Designing a minibinder for a bacterial tRNA-binding protein

The target is a tRNA-binding protein from bacteria, or possibly one domain of it, with this sequence: MAAQAPDPASPTPPPIAPVITIEDFARVSVRVGTVVDAQPFPEARKPAIRLWVDFGPPLGVRQSSAQLTVHYTPDRLIGRQVLAVVNLPPRRVAGFESQVLVLGLPDGNGDVVLLRPDFLVPNGGAMY

Its binding site is a patch of strands and loops that mixes positively charged and nonpolar residues. The starting binder is a helical protein of 88 residues: MKRMNREGLSRDEKVRELRRLASEYEEIVEEMLAEVESKEKTMLNRLLIKDYDFGLSELAYIKRELKKPDADVDKLVDGYNSVVDQLN

Structure prediction before any mutation:
Amino acid sequence: MAAQAPDPASPTPPPIAPVITIEDFARVSVRVGTVVDAQPFPEARKPAIRLWVDFGPPLGVRQSSAQLTVHYTPDRLIGRQVLAVVNLPPRRVAGFESQVLVLGLPDGNGDVVLLRPDFLVPNGGAMY
Amino acid sequence: MKRMNREGLSRDEKVRELRRLASEYEEIVEEMLAEVESKEKTMLNRLLIKDYDFGLSELAYIKRELKKPDADVDKLVDGYNSVVDQLN
Repeated sequence: MAAQAPDPASPTPPPIAPVITIEDFARVSVRVGTVVDAQPFPEARKPAIRLWVDFGPPLGVRQSSAQLTVHYTPDRLIGRQVLAVVNLPPRRVAGFESQVLVLGLPDGNGDVVLLRPDFLVPNGGAMY
Repeated sequence: MKRMNREGLSRDEKVRELRRLASEYEEIVEEMLAEVESKEKTMLNRLLIKDYDFGLSELAYIKRELKKPDADVDKLVDGYNSVVDQLN
């Protein structure tokens, strides 16, 4: 994140991607899950937390590396619901297999704030 | 870069080859990361930056683990090949 020198007005958002179809959107599988474990990830190149997220059957528990250390600690993540893309290829990161992409938004400083449902919902619920 | 072929290699040969490939690919991925970091921060470019960072984390890990006499070299080759598959 750059220094705070820019004016207080909101920056221009990035351009939106080209138009897609409903079928395109449906190919991305986003599910809700609950963090059942979280651990520091000191081996990662950038500060990160390792997450284990329960999506309910048939997916079960999947793991992820997420760069969340500004706003979150491992102990505060346990029990929280999150949203993740579950149908991307896994990635290797410092000896850890990251299987799902946990979703977030940048705040005013560019630091990640997690997405979660407004109310608790069953694990494995699909975003539409 | 291409996947490492370990067929017919001894453990020592795997270690030497993997160390060489990991160092070589690390330089390439650092260049790819620097290029994307210079571009507009679209969703795609933000995701590529994250993927390149993950790959660099794995390559550095591989190099550190290869220094250990009891390293599981075949697992580390799998990790290297996974980075190639993801980033190519």

The binder's second helix supplies most of the initial contacts, meeting the target at Arg45 and Lys46 and along the stretch from Arg91 to Gly95, while its third helix also reaches target Arg91 and Arg92. Each round mutates the best design so far, called the current lead, and is compared with it. All structures and changes in binding here come from computation, not measurement.

What would you expect Arg20Glu to do to the strength of binding, if anything?

Probably nothing, as the prediction is about the same. Position 20 lies on the binder's first helix, and neither arginine nor glutamate keeps up a contact with the target from there. The charge reversal is set aside, and the starting design remains the current lead.

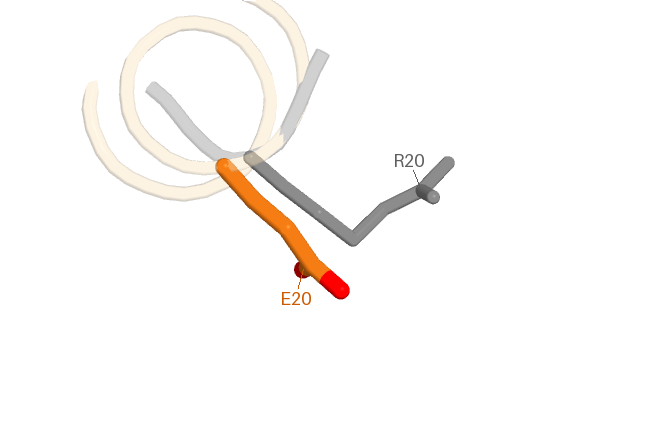
Arg20Glu has no target residue near enough to draw; in the close-ups, old side chains are gray, new ones orange and target residues blue. Each close-up shows one of several predicted models, with close polar atoms joined by dashes; the discussion ignores those that don't recur across predictions.

Which direction does binding move with Glu58Ala?

Sharply downward, according to the prediction. On the binder's second helix, Glu58 rests against target Arg92, forms a salt bridge with it, and hydrogen bonds to the backbone of target Ala94 and Gly95. Alanine has no group that could make these polar interactions, and the variant cannot be placed reliably on the target. Glu58 therefore looks like an anchor, and it stays.

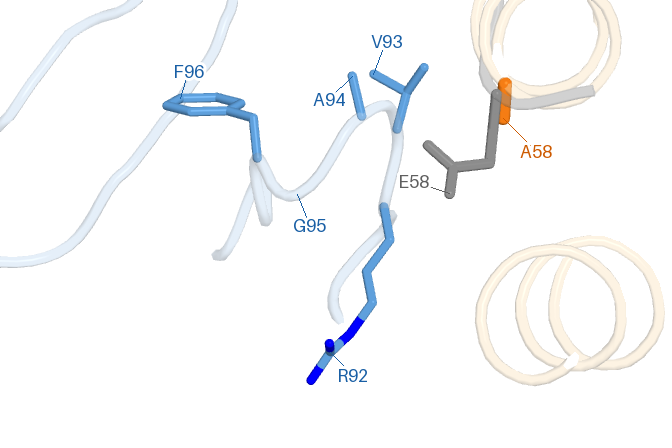
Glu58Ala is shown with target Arg92, Val93, Ala94, Gly95 and Phe96.

And Glu58Gln: good idea or bad idea for binding?

A bad idea, since predicted binding drops steeply. Glutamine has nearly the shape of glutamate and can still form hydrogen bonds, but it has no charge to pair with target Arg92. Once again no trustworthy bound arrangement emerges. This suggests that the negative charge matters beyond the side chain's reach, and the current lead is unchanged.

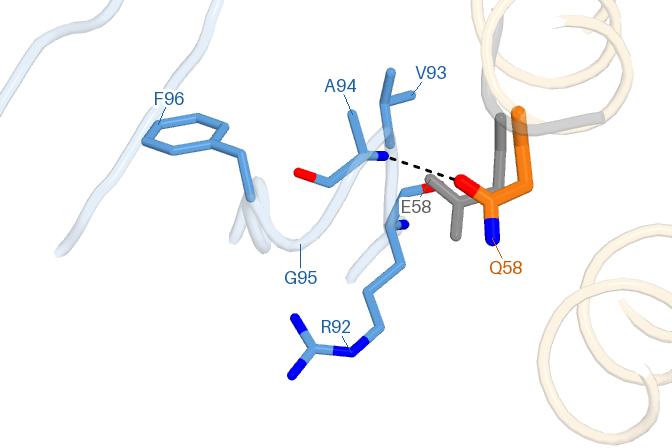
Glu58Gln is shown beside the target stretch from Arg92 to Phe96.

Will Asp51Leu/Lys75Phe let the binder engage the target more strongly?

No, it is expected to engage less strongly. Asp51, on the binder's second helix, has a salt bridge with target Arg91, and leucine keeps the contact without the charge pairing. On the third helix, where Lys75 has no lasting partner, Phe75 lies against target Arg92 and Gly95 and makes a hydrogen bond from its backbone to Arg92.

Elsewhere the binder picks up contacts with target Pro14 and Glu43, while its Phe54 leaves target Ser65 and its Gln86 leaves target Arg91. The missing salt bridge is a plausible cost, but this round cannot separate the mutations. Neither is kept.

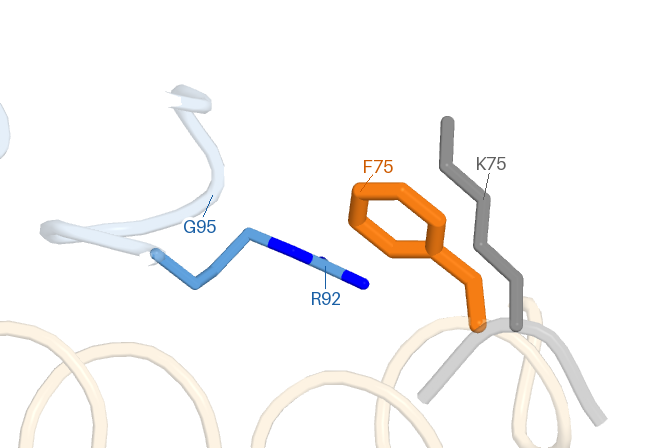
Lys75Phe is shown with target Arg92 and Gly95.

What, if anything, should we expect Phe54Asp/Gln86Asn to do to binding?

Probably strengthen it: the pair is predicted to do better and becomes the current lead. On the binder's second helix, Phe54 touches target Ser65, Arg91 and Val93, whereas the smaller Asp54 touches only Val93. On the third helix, Asn86 preserves the contact with target Arg91 and adds a hydrogen bond to the backbone of target Pro90. Binder Lys50 also gains one to the backbone of target Ser65.

An extra negative charge may suit this arginine-rich surface, and the shorter amide may fit the target backbone better. Because the mutations arrive together, neither can take the credit alone.

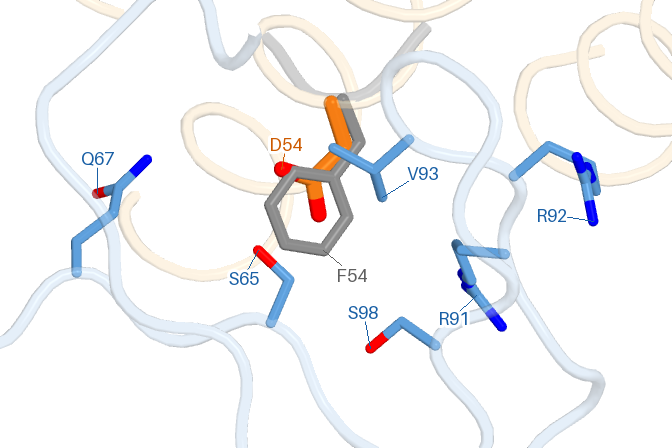
Phe54Asp is shown among target Ser65, Gln67, Arg91, Arg92, Val93 and Ser98.

Which way does binding go with Glu58Gln/Asn86Met?

Far downward in the prediction. Binder Gln58 still touches target Arg92 and hydrogen bonds to the backbone of Ala94 and Gly95, but the salt bridge is gone. Binder Met86 stays against target Arg91 and loses the hydrogen bond to Pro90. Meanwhile, binder Lys50 comes near the similarly charged target Arg91, and binder Asp53 trades its hydrogen bond to target Gln67 for a salt bridge with Lys46.

Glu58Gln is damaging by itself in the starting design, so it probably explains much of this loss, leaving methionine's share unknown. Both mutations are dropped.

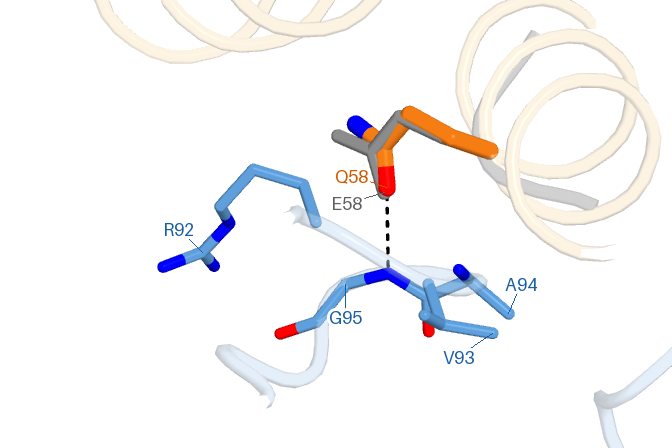
Glu58Gln is shown with target Arg92, Val93, Ala94 and Gly95.

How about Leu33Ile/Glu58Lys: good or bad for binding?

Bad, with a large fall in predicted binding. Leu33, on the binder's first helix, only grazes target Arg45, while lysine at binder position 58 puts a positive charge where glutamate pairs with target Arg92. The variant has no dependable placement, so its contacts cannot be read. Repulsion is a reasonable inference, although the isoleucine may contribute. The current lead stands.

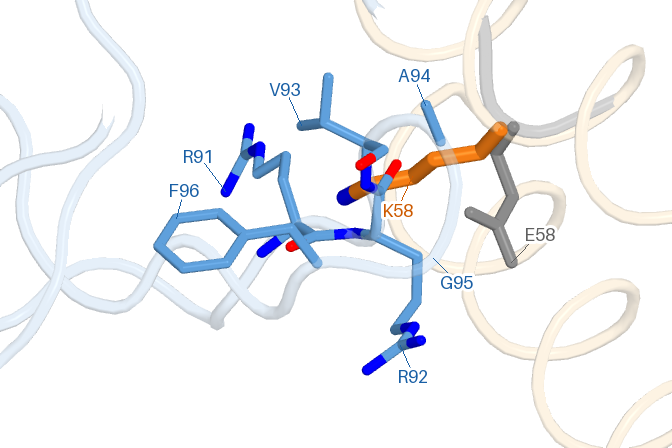
Glu58Lys is shown with target Arg91 through Phe96, the variant overlaid on the earlier design's pose.

Does Asp54Lys give the binder a stronger hold on the target?

No, the modelled hold is much weaker. Binder Lys54 keeps the contact with target Val93 and adds one with Arg91, but binder Lys50 loses both its hydrogen bond to target Ser65 and its contact with Leu101. New contacts from binder Arg46 to target Thr12 and Pro14 do not make up the difference. A long, positive side chain next to target Arg91 probably suits this spot poorly, and Asp54 stays.

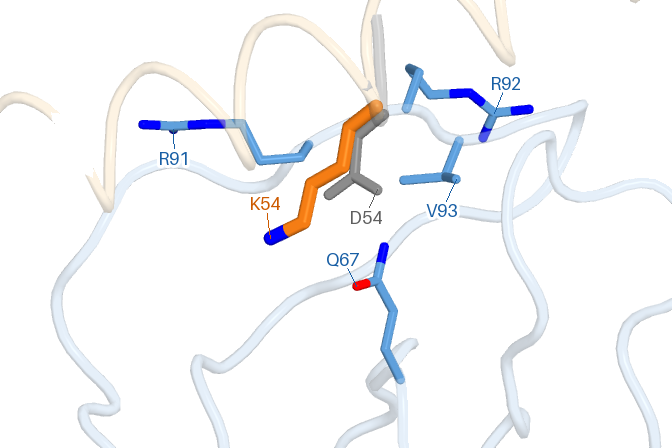
Asp54Lys is shown with target Gln67, Arg91, Arg92 and Val93.

What effect, if any, would you expect from Gly79Ser?

Probably none, as computed binding is roughly level. Glycine and serine alike only brush target Arg92 from the binder's third helix. The added hydroxyl finds no new partner on the target, and the mutation is not carried forward.

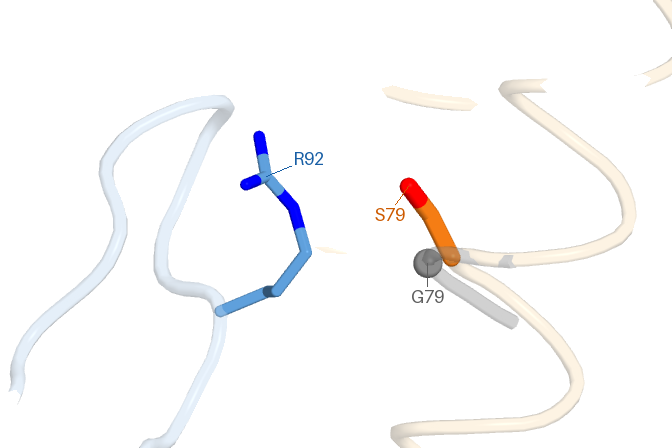
Gly79Ser is shown with target Arg92.

In which direction does Leu33Val move binding?

Downward, by the prediction. The shorter valine gives up binder Leu33's faint contact with target Arg45. Salt bridges appear between binder Glu30 and target Arg45 and between binder Asp53 and target Lys46, while Asp53 loses its hydrogen bond to target Gln67. These contacts do not clearly explain the decline, though valine's poorer fit in helices could play a part. Leucine is retained.

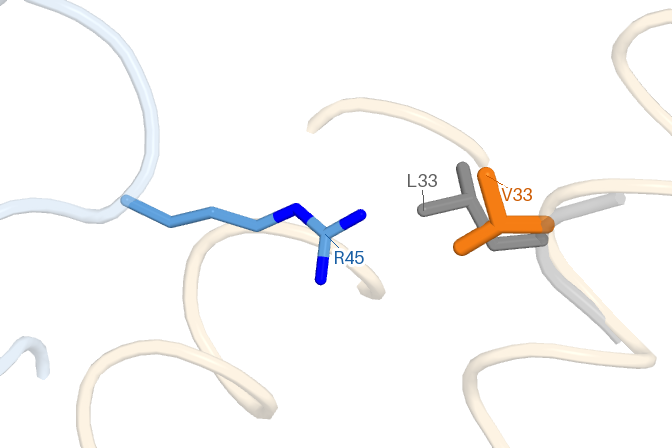
Leu33Val is shown with target Arg45.

Asp51Arg, then: good idea or bad idea?

A bad idea, as predicted affinity falls. Binder Arg51 lies against target Arg91 and hydrogen bonds to it through its own backbone, but a salt bridge has been replaced by two positive charges close together. That exchange likely outweighs the added contacts, and the current lead keeps Asp51.

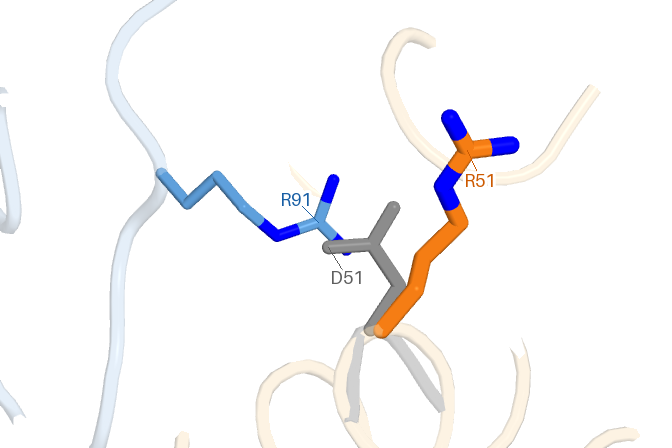
Asp51Arg is shown with target Arg91.

Will Met1Gly let the binder engage more strongly?

No, it is predicted to engage about as strongly. The binder's first residue sits in a loop and has no consistent contact with the target as either methionine or glycine. The mutation is not adopted.

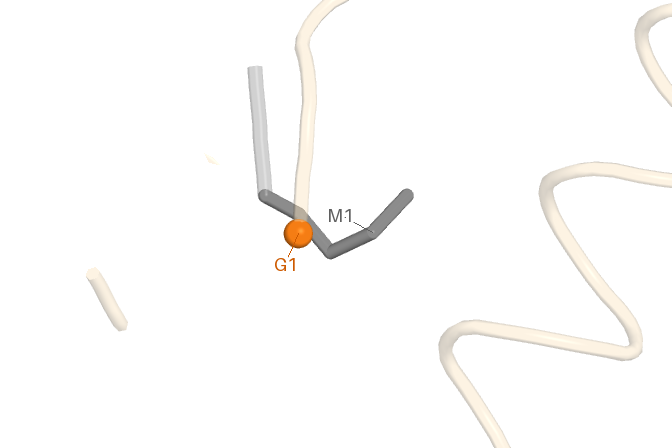
Met1Gly is shown with no target residue close enough to draw.

What would you expect Lys50Gln/Asn86Leu to do to binding strength?

Probably weaken it, going by the computed result. Binder Lys50 hydrogen bonds to the backbone of target Ser65 and leans on Leu101, whereas Gln50 only skims target Arg91 and Leu101. Binder Leu86 still meets target Arg91, but its side chain cannot hydrogen bond to Pro90. The binder gains contacts with target Pro14, Arg45 and Arg91, and its Asp53 loses the bond to target Gln67.

The lost hydrogen bonds may be worth more than the new packing, though the cost cannot be assigned to either mutation. Both are discarded.

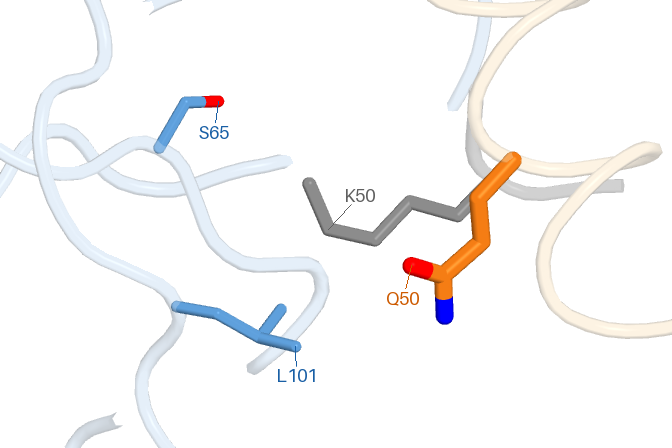
Lys50Gln is shown with target Ser65 and Leu101.

Which way does binding move with Ser82Asn?

Upward in the prediction, making this variant the current lead. From the binder's third helix, Ser82 scarcely reaches target Pro90 and Arg92. Asn82 hydrogen bonds to the backbone of both and settles against target Arg91 and Arg92. This is the round's only mutation, so the gain belongs to it. The likely reason is that asparagine reaches farther, with an amide that can both donate and accept hydrogen bonds.

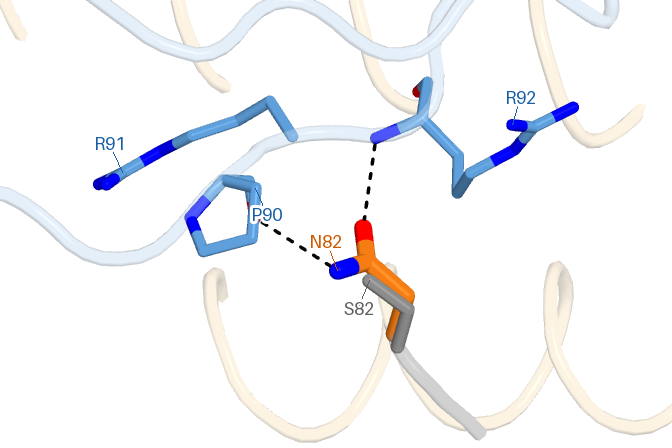
Ser82Asn is shown with target Pro90, Arg91 and Arg92.

Is Lys41Phe/Lys75Met a good idea or a bad one for binding?

A bad one, because modelled binding drops a long way. In a binder loop, Phe41 spreads over target Thr12, Pro13 and Pro14, where lysine only grazes Pro14, and binder Met43 also meets that proline. On the third helix, Met75 loses lysine's light touch on target Arg92. The salt bridge from binder Glu37 to target Lys46 disappears, as do the contacts of binder Glu40 with target Pro15 and binder Arg46 with target Pro106.

The new packing may draw the loop away from more useful interactions, but neither mutation is tested alone. The current lead keeps both lysines.

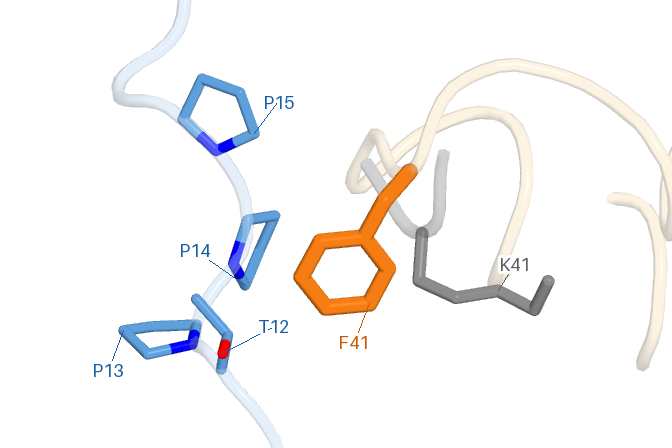
Lys41Phe is shown with target Thr12, Pro13, Pro14 and Pro15, the old binder overlaid on the new pose.

Will Asp51Leu on its own let the binder grip the target more strongly?

No, the expected grip is weaker. Binder Leu51 sits against target Arg91 but forfeits the salt bridge. Binder Asp54 pairs with that arginine instead, while binder Lys50 brings a positive charge close to it. Since both leucine and arginine fare worse than aspartate at position 51, an acid there appears useful even with another nearby. Asp51 stays.

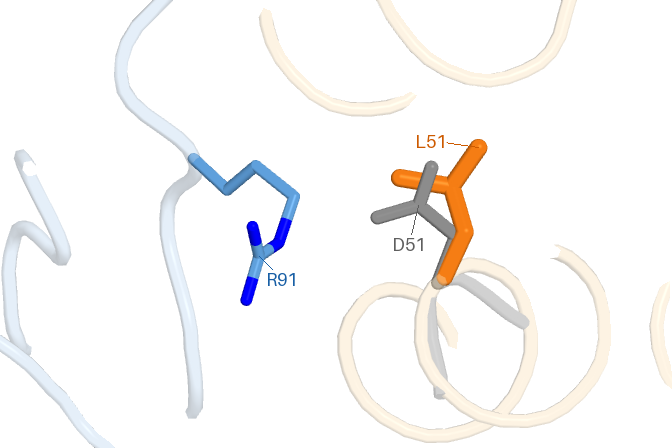
Asp51Leu is shown with target Arg91.

The best design overall carries Phe54Asp/Ser82Asn/Gln86Asn. It is predicted to bind far better than the starting design, and its interface is modelled with confidence. Its sequence is: MKRMNREGLSRDEKVRELRRLASEYEEIVEEMLAEVESKEKTMLNRLLIKDYDDGLSELAYIKRELKKPDADVDKLVDGYNNVVDNLN

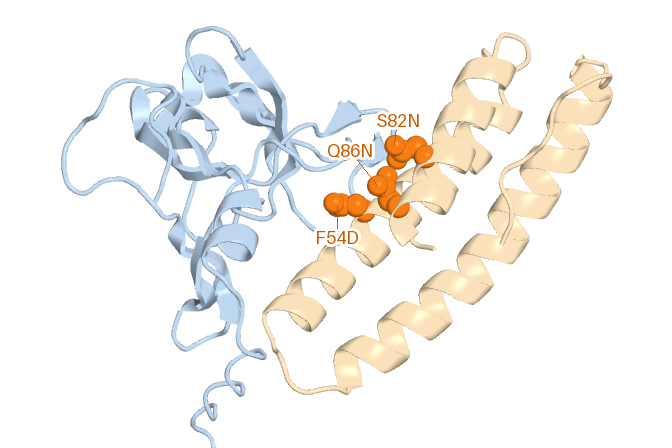
The whole final complex is shown with the target pale blue, the binder pale orange and the side chains that differ from the start as orange spheres.

So what does this target want from a binder?

The predictions favor an acidic second helix facing the target's positive residues. Binder Glu58 matters most clearly, pairing with target Arg92 and bonding to the backbone of Ala94 and Gly95. Binder position 51 favors aspartate opposite target Arg91, and position 54 does much better with aspartate than with lysine. On the third helix, the predictions favor asparagines that hydrogen bond to the target backbone, with direct evidence at position 82 and support only from paired mutations at 86.

Around this core, binder Lys50 reaches target Ser65 and Leu101. Binder Asp53, Leu56 and Ser57 meet target Arg45, and binder Tyr61 covers target Ala94 and Gly95, although no round mutates those four.

The predictions argue against removing the negative charge at binder position 51 or 58, putting a positive one at 51, 54 or 58, and shortening Leu33 to valine. Extra nonpolar contact does not pay in the variants that also lose salt bridges or backbone hydrogen bonds, and the mutations tried at positions 1, 20 and 79 make little predicted difference.